# Side-chain replacements in a nanobody against a DUF2187 protein

The target is a DUF2187 domain-containing protein from Lactobacillaceae, possibly a single domain of it, and the binder is a 118-residue nanobody. Every structure and every shift in binding here is a prediction, not a measurement.

Target sequence: MEREFLTGTRIILRNGFKLTVRESTREIINQGLSSDRIIVTRPYLGKIQRINVEWNDMAKLVAIEENDIYQ

Starting nanobody: EVQLVESGGGLVQPGGSLRLSCAASDYTFNIIITGWYRQAPGKGREFVAAIFRDGSTKYADSVKGRFTISRDNSKNTVYLQMNSLRAEDTAVYYCAAFEGRGDIDIYWGQGTQVTVSS

The two are predicted to dock like this:
């Protein structure tokens, strides 16, 4: 219990496309249980990009380490 | 793999009731959350209600007090009792199941239409 890693998520969409985001799987699920919109963020071209993802497009949420979000 | 089949939708007058069912076709050991969502034309899917493995529940504010989610484990079925229905409840209702612990698989049913009209 000395340290907790923050983890991001690889979202796998039903069409097979993948999106790597800063939000944890728990954060994404919590949004889906309290909101009609899923808003996630990723680093892109030196900035943080905000992305709306349709809940019904998601097939799988894969937990990843924070370092995998940033190249 | 989990397959979900919704049933129980239909046409009902305002103030009426319907009971939706979401039957899982198979093995449900790792299902941690089963929920109901709805989608009106031109809108995204909005959360309605969820039931957790431990039996706890959560509801959207718009349905609290009118809708009740429940589960019958002997039938692998989750229900949504919808009372005091309103025109704004008109939508396609989808059940969703969340499976796993670290990585989460998400399964959606095909949807069942609920129409509330006088």
């Amino acid at each position: 219990m000395e340290r907790e890693f923050l983890t991001g998520t690889r979202i796998i969409l039903r069409n097979g496309f993948k999106l790597t985001v800063r939000e944890s799987t728990r954060e994404i699920i919590n949004q889906g249980l309290s909101s009609d919109r899923i808003i996630v963020t990723r680093p892109y071209l030196g900035k943080i990009q905000r992305i709306n993802v349709e809940w019904n497009d998601m097939a799988k949420l894969v937990a990843i380490e924070e370092n995998d979000i940033y190249q | 793999e989990v397959q979900l089949v919704e049933s129980g939708g239909g046409l009902v007058q305002p103030g009426g009731s319907l009971r939706l069912s979401c039957a899982a076709s198979d093995y449900t050991f790792n299902i941690i959350i089963t929920g109901w969502y709805r989608q009106a034309p031109g809108k995204g899917r909005e959360f309605v209600a969820a039931i957790f493995r431990d039996g706890s529940t959560k509801y959207a504010d718009s349905v609290k007090g009118r809708f009740t989610i429940s589960r019958d484990n002997s039938k692998n079925t989750v229900y949504l009792q919808m009372n005091s229905l309103r025109a704004e409840d008109t939508a396609v209702y989808y059940c969703a199941a969340f499976e796993g612990r670290g990585d989460i698989d998400i399964y959606w049913g095909q949807g069942t239409q609920v129409t509330v009209s006088s």

Numbering runs sequentially along each chain, not by an antibody scheme. The nanobody's third binding loop, CDR3, lies along a target strand, where binder Ile104 and Ile106 form backbone hydrogen bonds with target Leu61 and Ala59. Binder Tyr37, Phe98, Ile106 and Trp108 surround target Trp55, while binder Ile33, Phe47, Phe52 and Lys58 gather around target Leu33. This design is the first running best, and each variant is made from the running best and compared with it.

## 1. G102R

Binder Gly102, in CDR3, only grazes target Thr25, Leu61 and Ala63. With arginine there, predicted binding is improved. Arg102 rests against target Leu6, probably because its long aliphatic stem offers surface that glycine lacks. This variant becomes the running best.

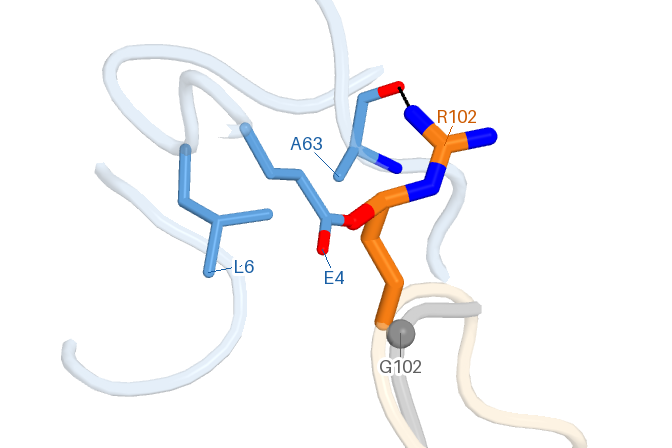
G102R, with the old residue in gray, the new side chain in orange, and target Glu4, Leu6 and Ala63 in blue. In every panel, a dashed line is a polar contact in that particular model; the text goes by what most predictions agree on, which may be fewer bonds.

## 2. I33F and F98Y

Binder Ile33, in CDR1, touches target Leu33, and Phe98, in CDR3, lies against target Ile29 and Trp55. The pair greatly reduces predicted binding. Phe33 adds contact with Ile29, while Tyr98 leaves it and hydrogen-bonds to Trp55. Binder Tyr37 loses its hydrogen bond to target Gly32, and Ile106 its packing against target Trp55 and Leu61, suggesting that added bulk unsettles the interface.

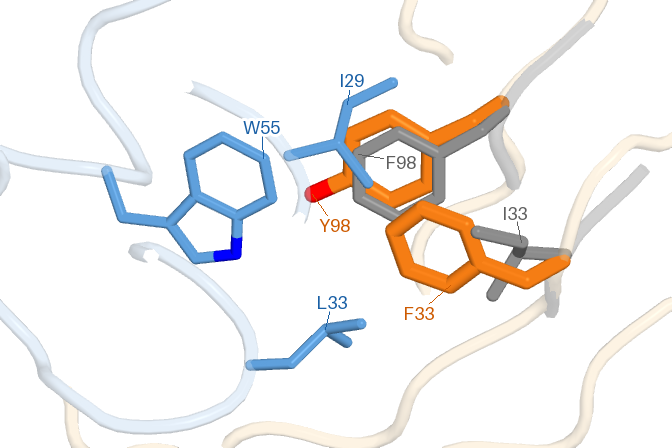
I33F and F98Y beside target Ile29, Leu33 and Trp55.

## 3. R102T and D103Y

Binder Arg102 contacts target Leu6, while Asp103 touches target Val62 and hydrogen-bonds to the Ala63 backbone. Predicted binding is sharply reduced. Thr102 merely brushes Ala63, and Tyr103 keeps Val62 without the hydrogen bond. Either loss could contribute.

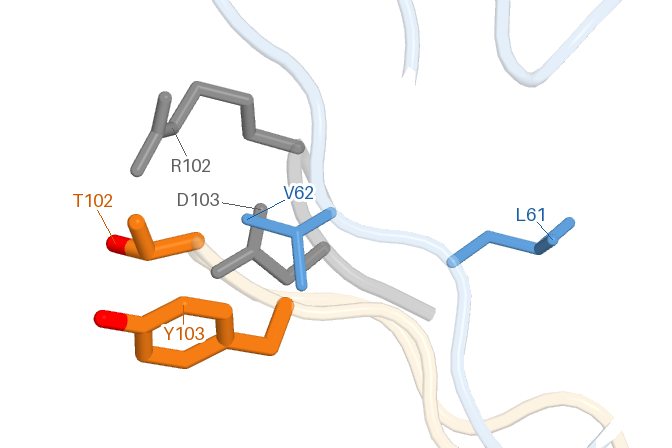
R102T and D103Y near target Leu61 and Val62, with the old binder overlaid on the new pose.

## 4. I33V and I104T

Binder Ile33 meets target Leu33, and Ile104 sits against target Ile29 while pairing with the Leu61 backbone. The result is a large reduction in predicted binding. Val33 scarcely reaches Leu33, whereas Thr104 keeps both interactions and also leans on Leu61. The shorter reach, a hydroxyl among nonpolar side chains, or both may be responsible.

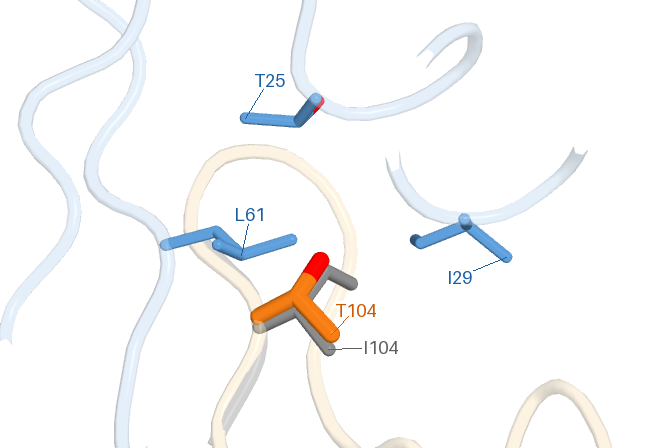
I104T with target Thr25, Ile29 and Leu61.

## 5. R102H and I104V

Binder Arg102 and Ile104 rest on target Leu6 and Ile29, respectively. Predicted binding is essentially unchanged, so the running best still carries only G102R. His102 contacts target Arg3 instead, and Val104 preserves the isoleucine's contacts, plausibly because it too is branched and nonpolar.

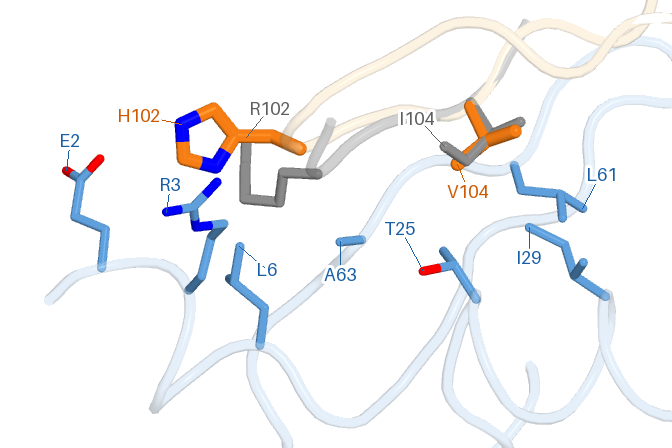
R102H and I104V among target Arg3, Leu6, Ile29 and Leu61.

## 6. F98L and R102E

Binder Phe98 spans target Ile29 and Trp55, and Arg102 touches target Leu6. Together the replacements improve predicted binding, and both enter the running best. Leu98 and Glu102 keep the same partners, so the contacts do not explain the gain. Leucine may fit more comfortably, or the reversed charge may help, but the two effects are not separated.

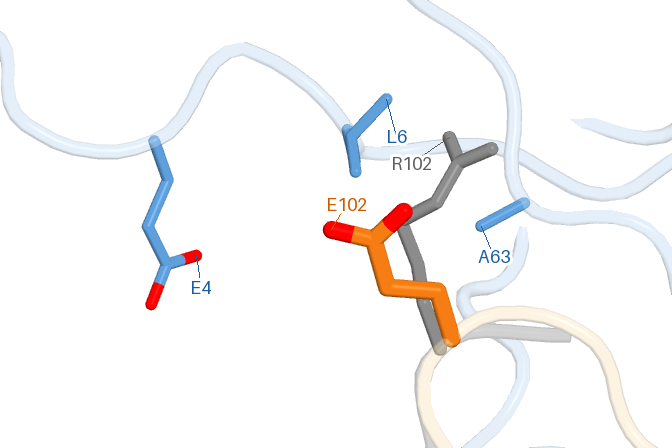
R102E near target Glu4, Leu6 and Ala63.

## 7. T57I

Binder Thr57, in CDR2, has no lasting contact with the target. Predicted binding stays about the same, and the replacement is not kept. Ile57 also finds no partner, which probably explains the indifference.

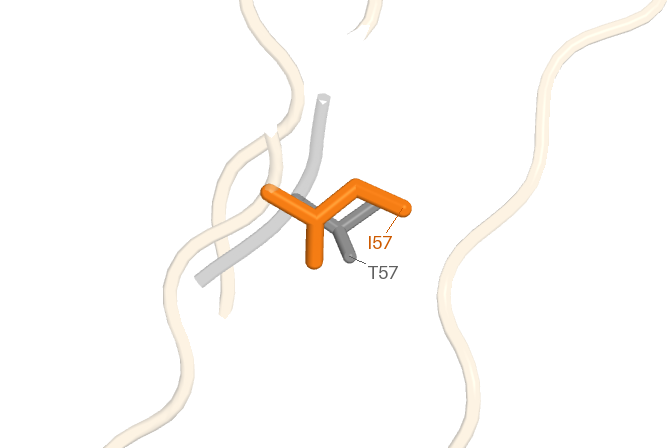
T57I, with no target residue near enough to draw.

## 8. I104L

Binder Ile104 touches target Ile29 and pairs with the Leu61 backbone. Its isomer leucine reduces predicted binding. Both interactions survive, but binder Ile33 loses contact with target Leu33. Moving the branch point away from the backbone may shift how the nanobody sits, which would fit the tolerance of valine in variant 5.

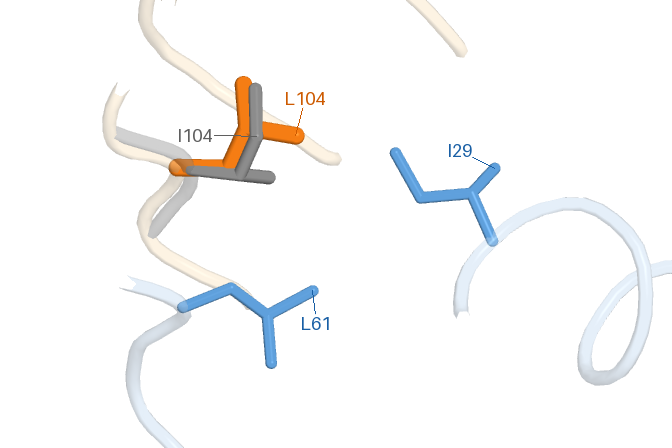
I104L beside target Ile29 and Leu61.

## 9. D103Y and D105L

Binder Asp103 contacts target Val62 and the Ala63 backbone, and Asp105, also in CDR3, forms a salt bridge with target Lys60. Predicted binding is greatly reduced. Tyr103 lies against Val62 and Lys60, hydrogen-bonding to the latter. Leu105 touches the lysine but cannot pair with its charge. The lost salt bridge is a plausible cause, although tyrosine's bulk may also matter.

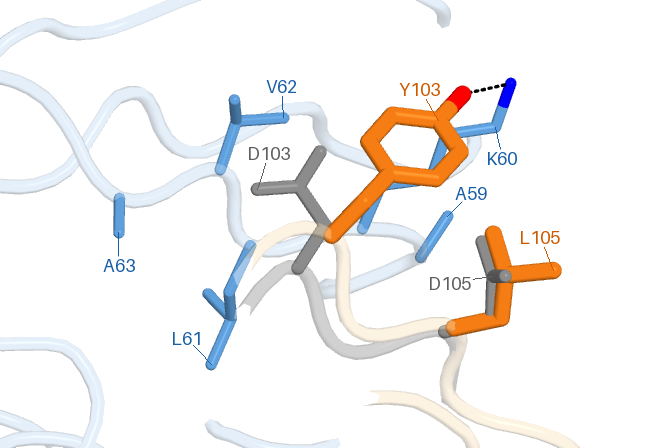
D103Y and D105L along target residues Ala59 to Ala63.

## 10. T57I and D103V

Binder Thr57 has no steady partner, while Asp103 touches target Val62 and bonds to the Ala63 backbone. Predicted binding is improved, and both replacements join the running best. Val103 nestles against target Lys60 and Val62, and binder Glu102 gains a backbone hydrogen bond with Ala63, although Ile104 and Asp105 lose some packing.

Since T57I alone is neutral, D103V probably supplies the gain. Tyr103 reaches the same partners in variant 9, so valine's compact, strand-favoring shape or the retained Asp105 may make the difference.

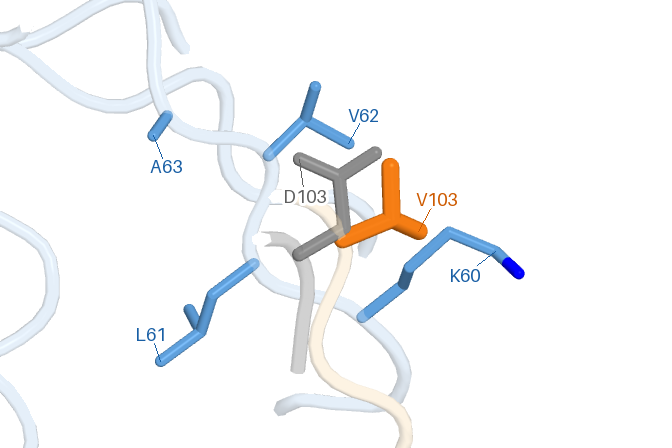
D103V with target Lys60, Leu61, Val62 and Ala63.

## 11. A50Y and F52V

In the binder's CDR2, Ala50 just brushes target Leu33 and Phe52 presses against it. This variant shows much reduced predicted binding. Tyr50 reaches Leu33, but Val52 does not, and binder Lys58 loses both its packing and its hydrogen bond there. A ring at position 50 apparently cannot stand in for the original arrangement.

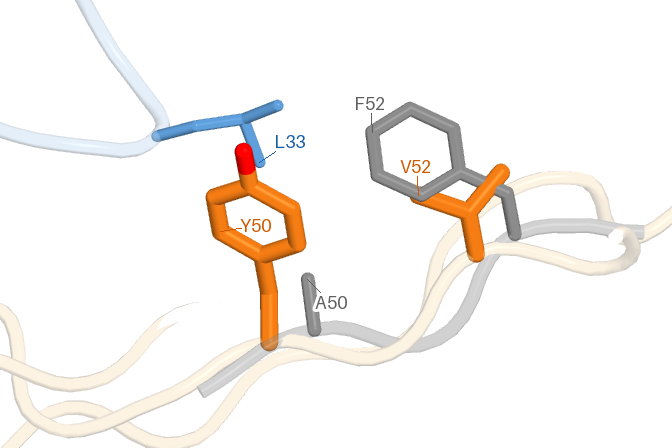
A50Y and F52V around target Leu33.

## 12. E102I

Binder Glu102 touches target Leu6 and pairs with the Ala63 backbone. Isoleucine leaves predicted binding roughly unchanged, so glutamate stays. Ile102 makes both interactions, suggesting that they matter more here than charge does.

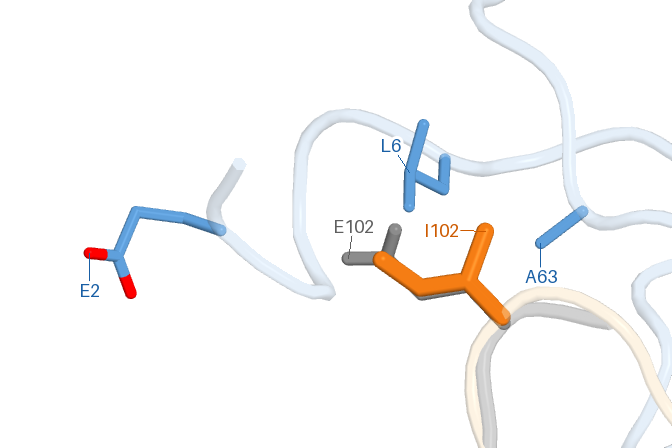
E102I near target Glu2, Leu6 and Ala63.

## 13. L98Q

Binder Leu98 sits against target Ile29 and Trp55. With glutamine, predicted binding is strongly reduced. Gln98 makes only glancing contact with either, and its polar amide is probably a poor match for this hydrophobic patch.

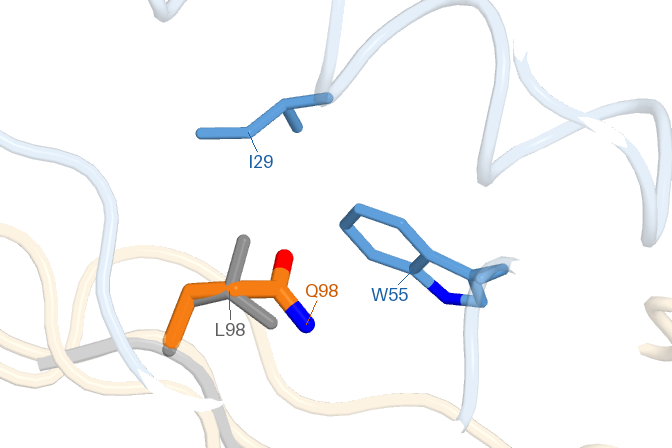
L98Q beside target Ile29 and Trp55.

## 14. F52G and V103L

Binder Phe52 covers target Leu33, and Val103 meets target Lys60 and Val62. A large reduction in predicted binding follows. Gly52 has no stable contact, binder Lys58 loses its hydrogen bond to Leu33, and Leu103 retains only Lys60. The resemblance to variant 11 points toward the missing ring, though neither variant isolates it.

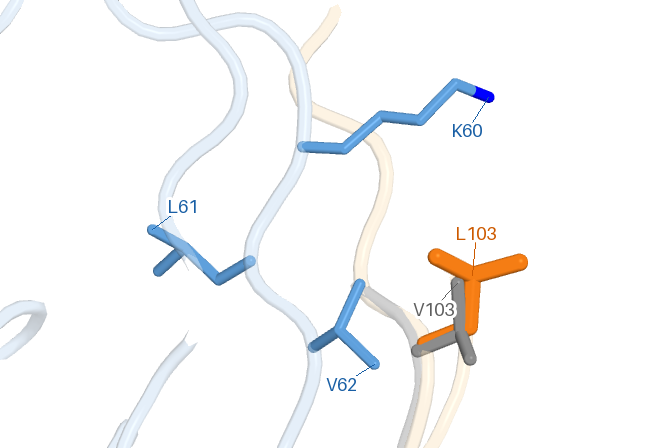
V103L with target Lys60, Leu61 and Val62.

## 15. L98V

Binder Leu98 bridges target Ile29 and Trp55. Shortening it to valine reduces predicted binding, though less than glutamine does. Val98 keeps Ile29 but loses Trp55, so the position seems to need reach as well as nonpolar character.

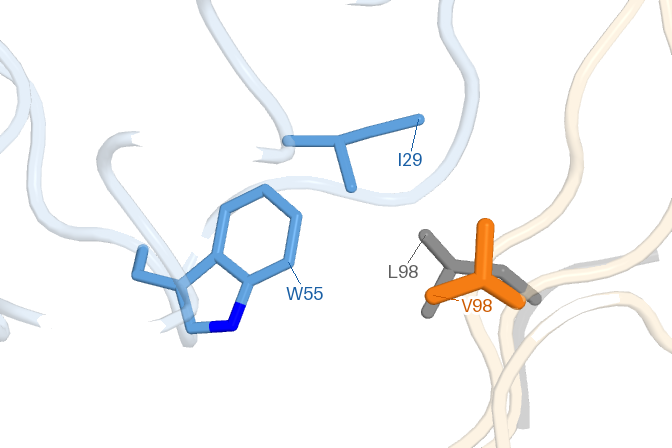
L98V beside target Ile29 and Trp55.

## 16. I57T and R101G

Neither binder Ile57 nor Arg101, in CDR3, touches the target consistently. Predicted binding is reduced. The new residues also lack partners, and a new contact between binder Trp108 and target Arg14 does not explain the decline. Glycine may make CDR3 too flexible.

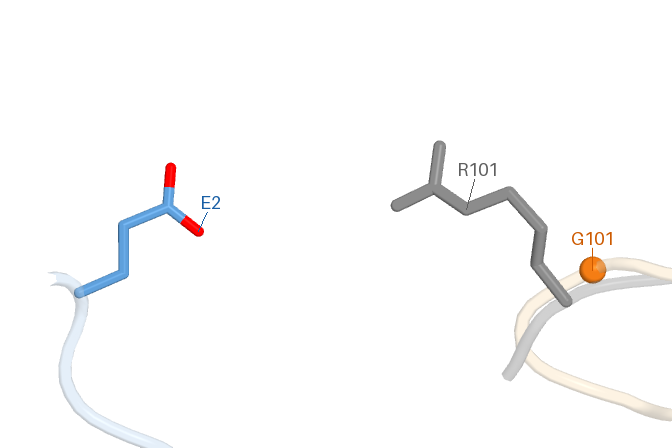
R101G near target Glu2.

## 17. R53K and I57T

Binder Arg53 and Ile57 lie in CDR2 without persistent target contacts. Predicted binding is about unchanged, and the running best stands. Lys53 and Thr57 likewise have no partners. Tolerance of I57T here suggests that R101G causes the reduction in variant 16.

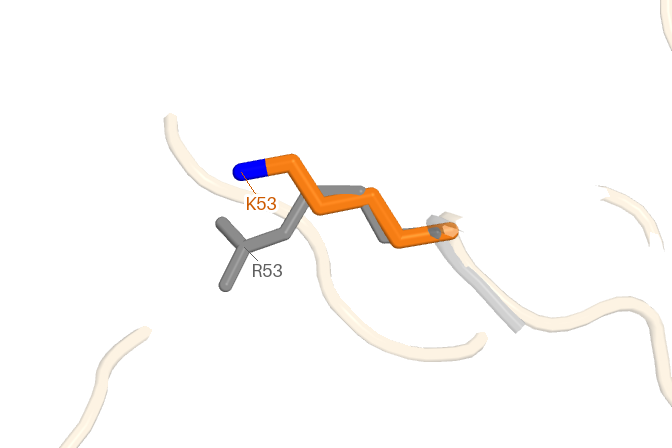
R53K, with no target residue close enough to show.

## The resulting design

The overall best is variant 10, which carries T57I, F98L, G102E and D103V relative to the start. Its predicted binding is greatly improved over the starting design, and its interface is modelled with confidence.

Final nanobody: EVQLVESGGGLVQPGGSLRLSCAASDYTFNIIITGWYRQAPGKGREFVAAIFRDGSIKYADSVKGRFTISRDNSKNTVYLQMNSLRAEDTAVYYCAALEGREVIDIYWGQGTQVTVSS

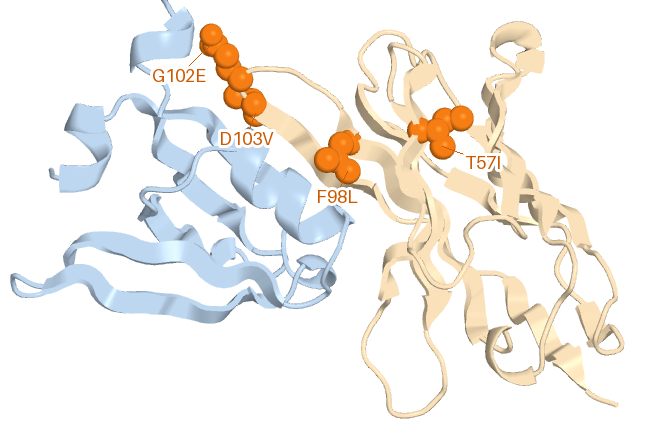
The final complex, with the target in pale blue, the binder in pale orange and side chains that differ from the start as orange spheres.

## What this target wants from a binder

Along the target strand from Ala59 to Ala63, the predictions favor backbone pairing through binder positions 102, 104 and 106. Position 102 accepts varied chemistry, with arginine, glutamate and isoleucine all reaching target Leu6. The favored run continues with a compact valine at 103, a nonpolar residue branched near the backbone at 104, and Asp105 opposite target Lys60.

At target Ile29 and Trp55, the predictions favor a nonpolar side chain at binder position 98 that reaches both, as leucine does, with binder Tyr37, Ile106 and Trp108 also flanking the tryptophan. Around target Leu33, they favor keeping binder Phe47, Phe52 and Lys58 in contact.

Predicted binding suffers with glutamine or valine at binder position 98 and with leucine at 104. On evidence from paired replacements only, the predictions also disfavor removing binder Phe52 or Asp105, resizing Ile33, and placing glycine at 101, tyrosine at 103 or threonine at 104.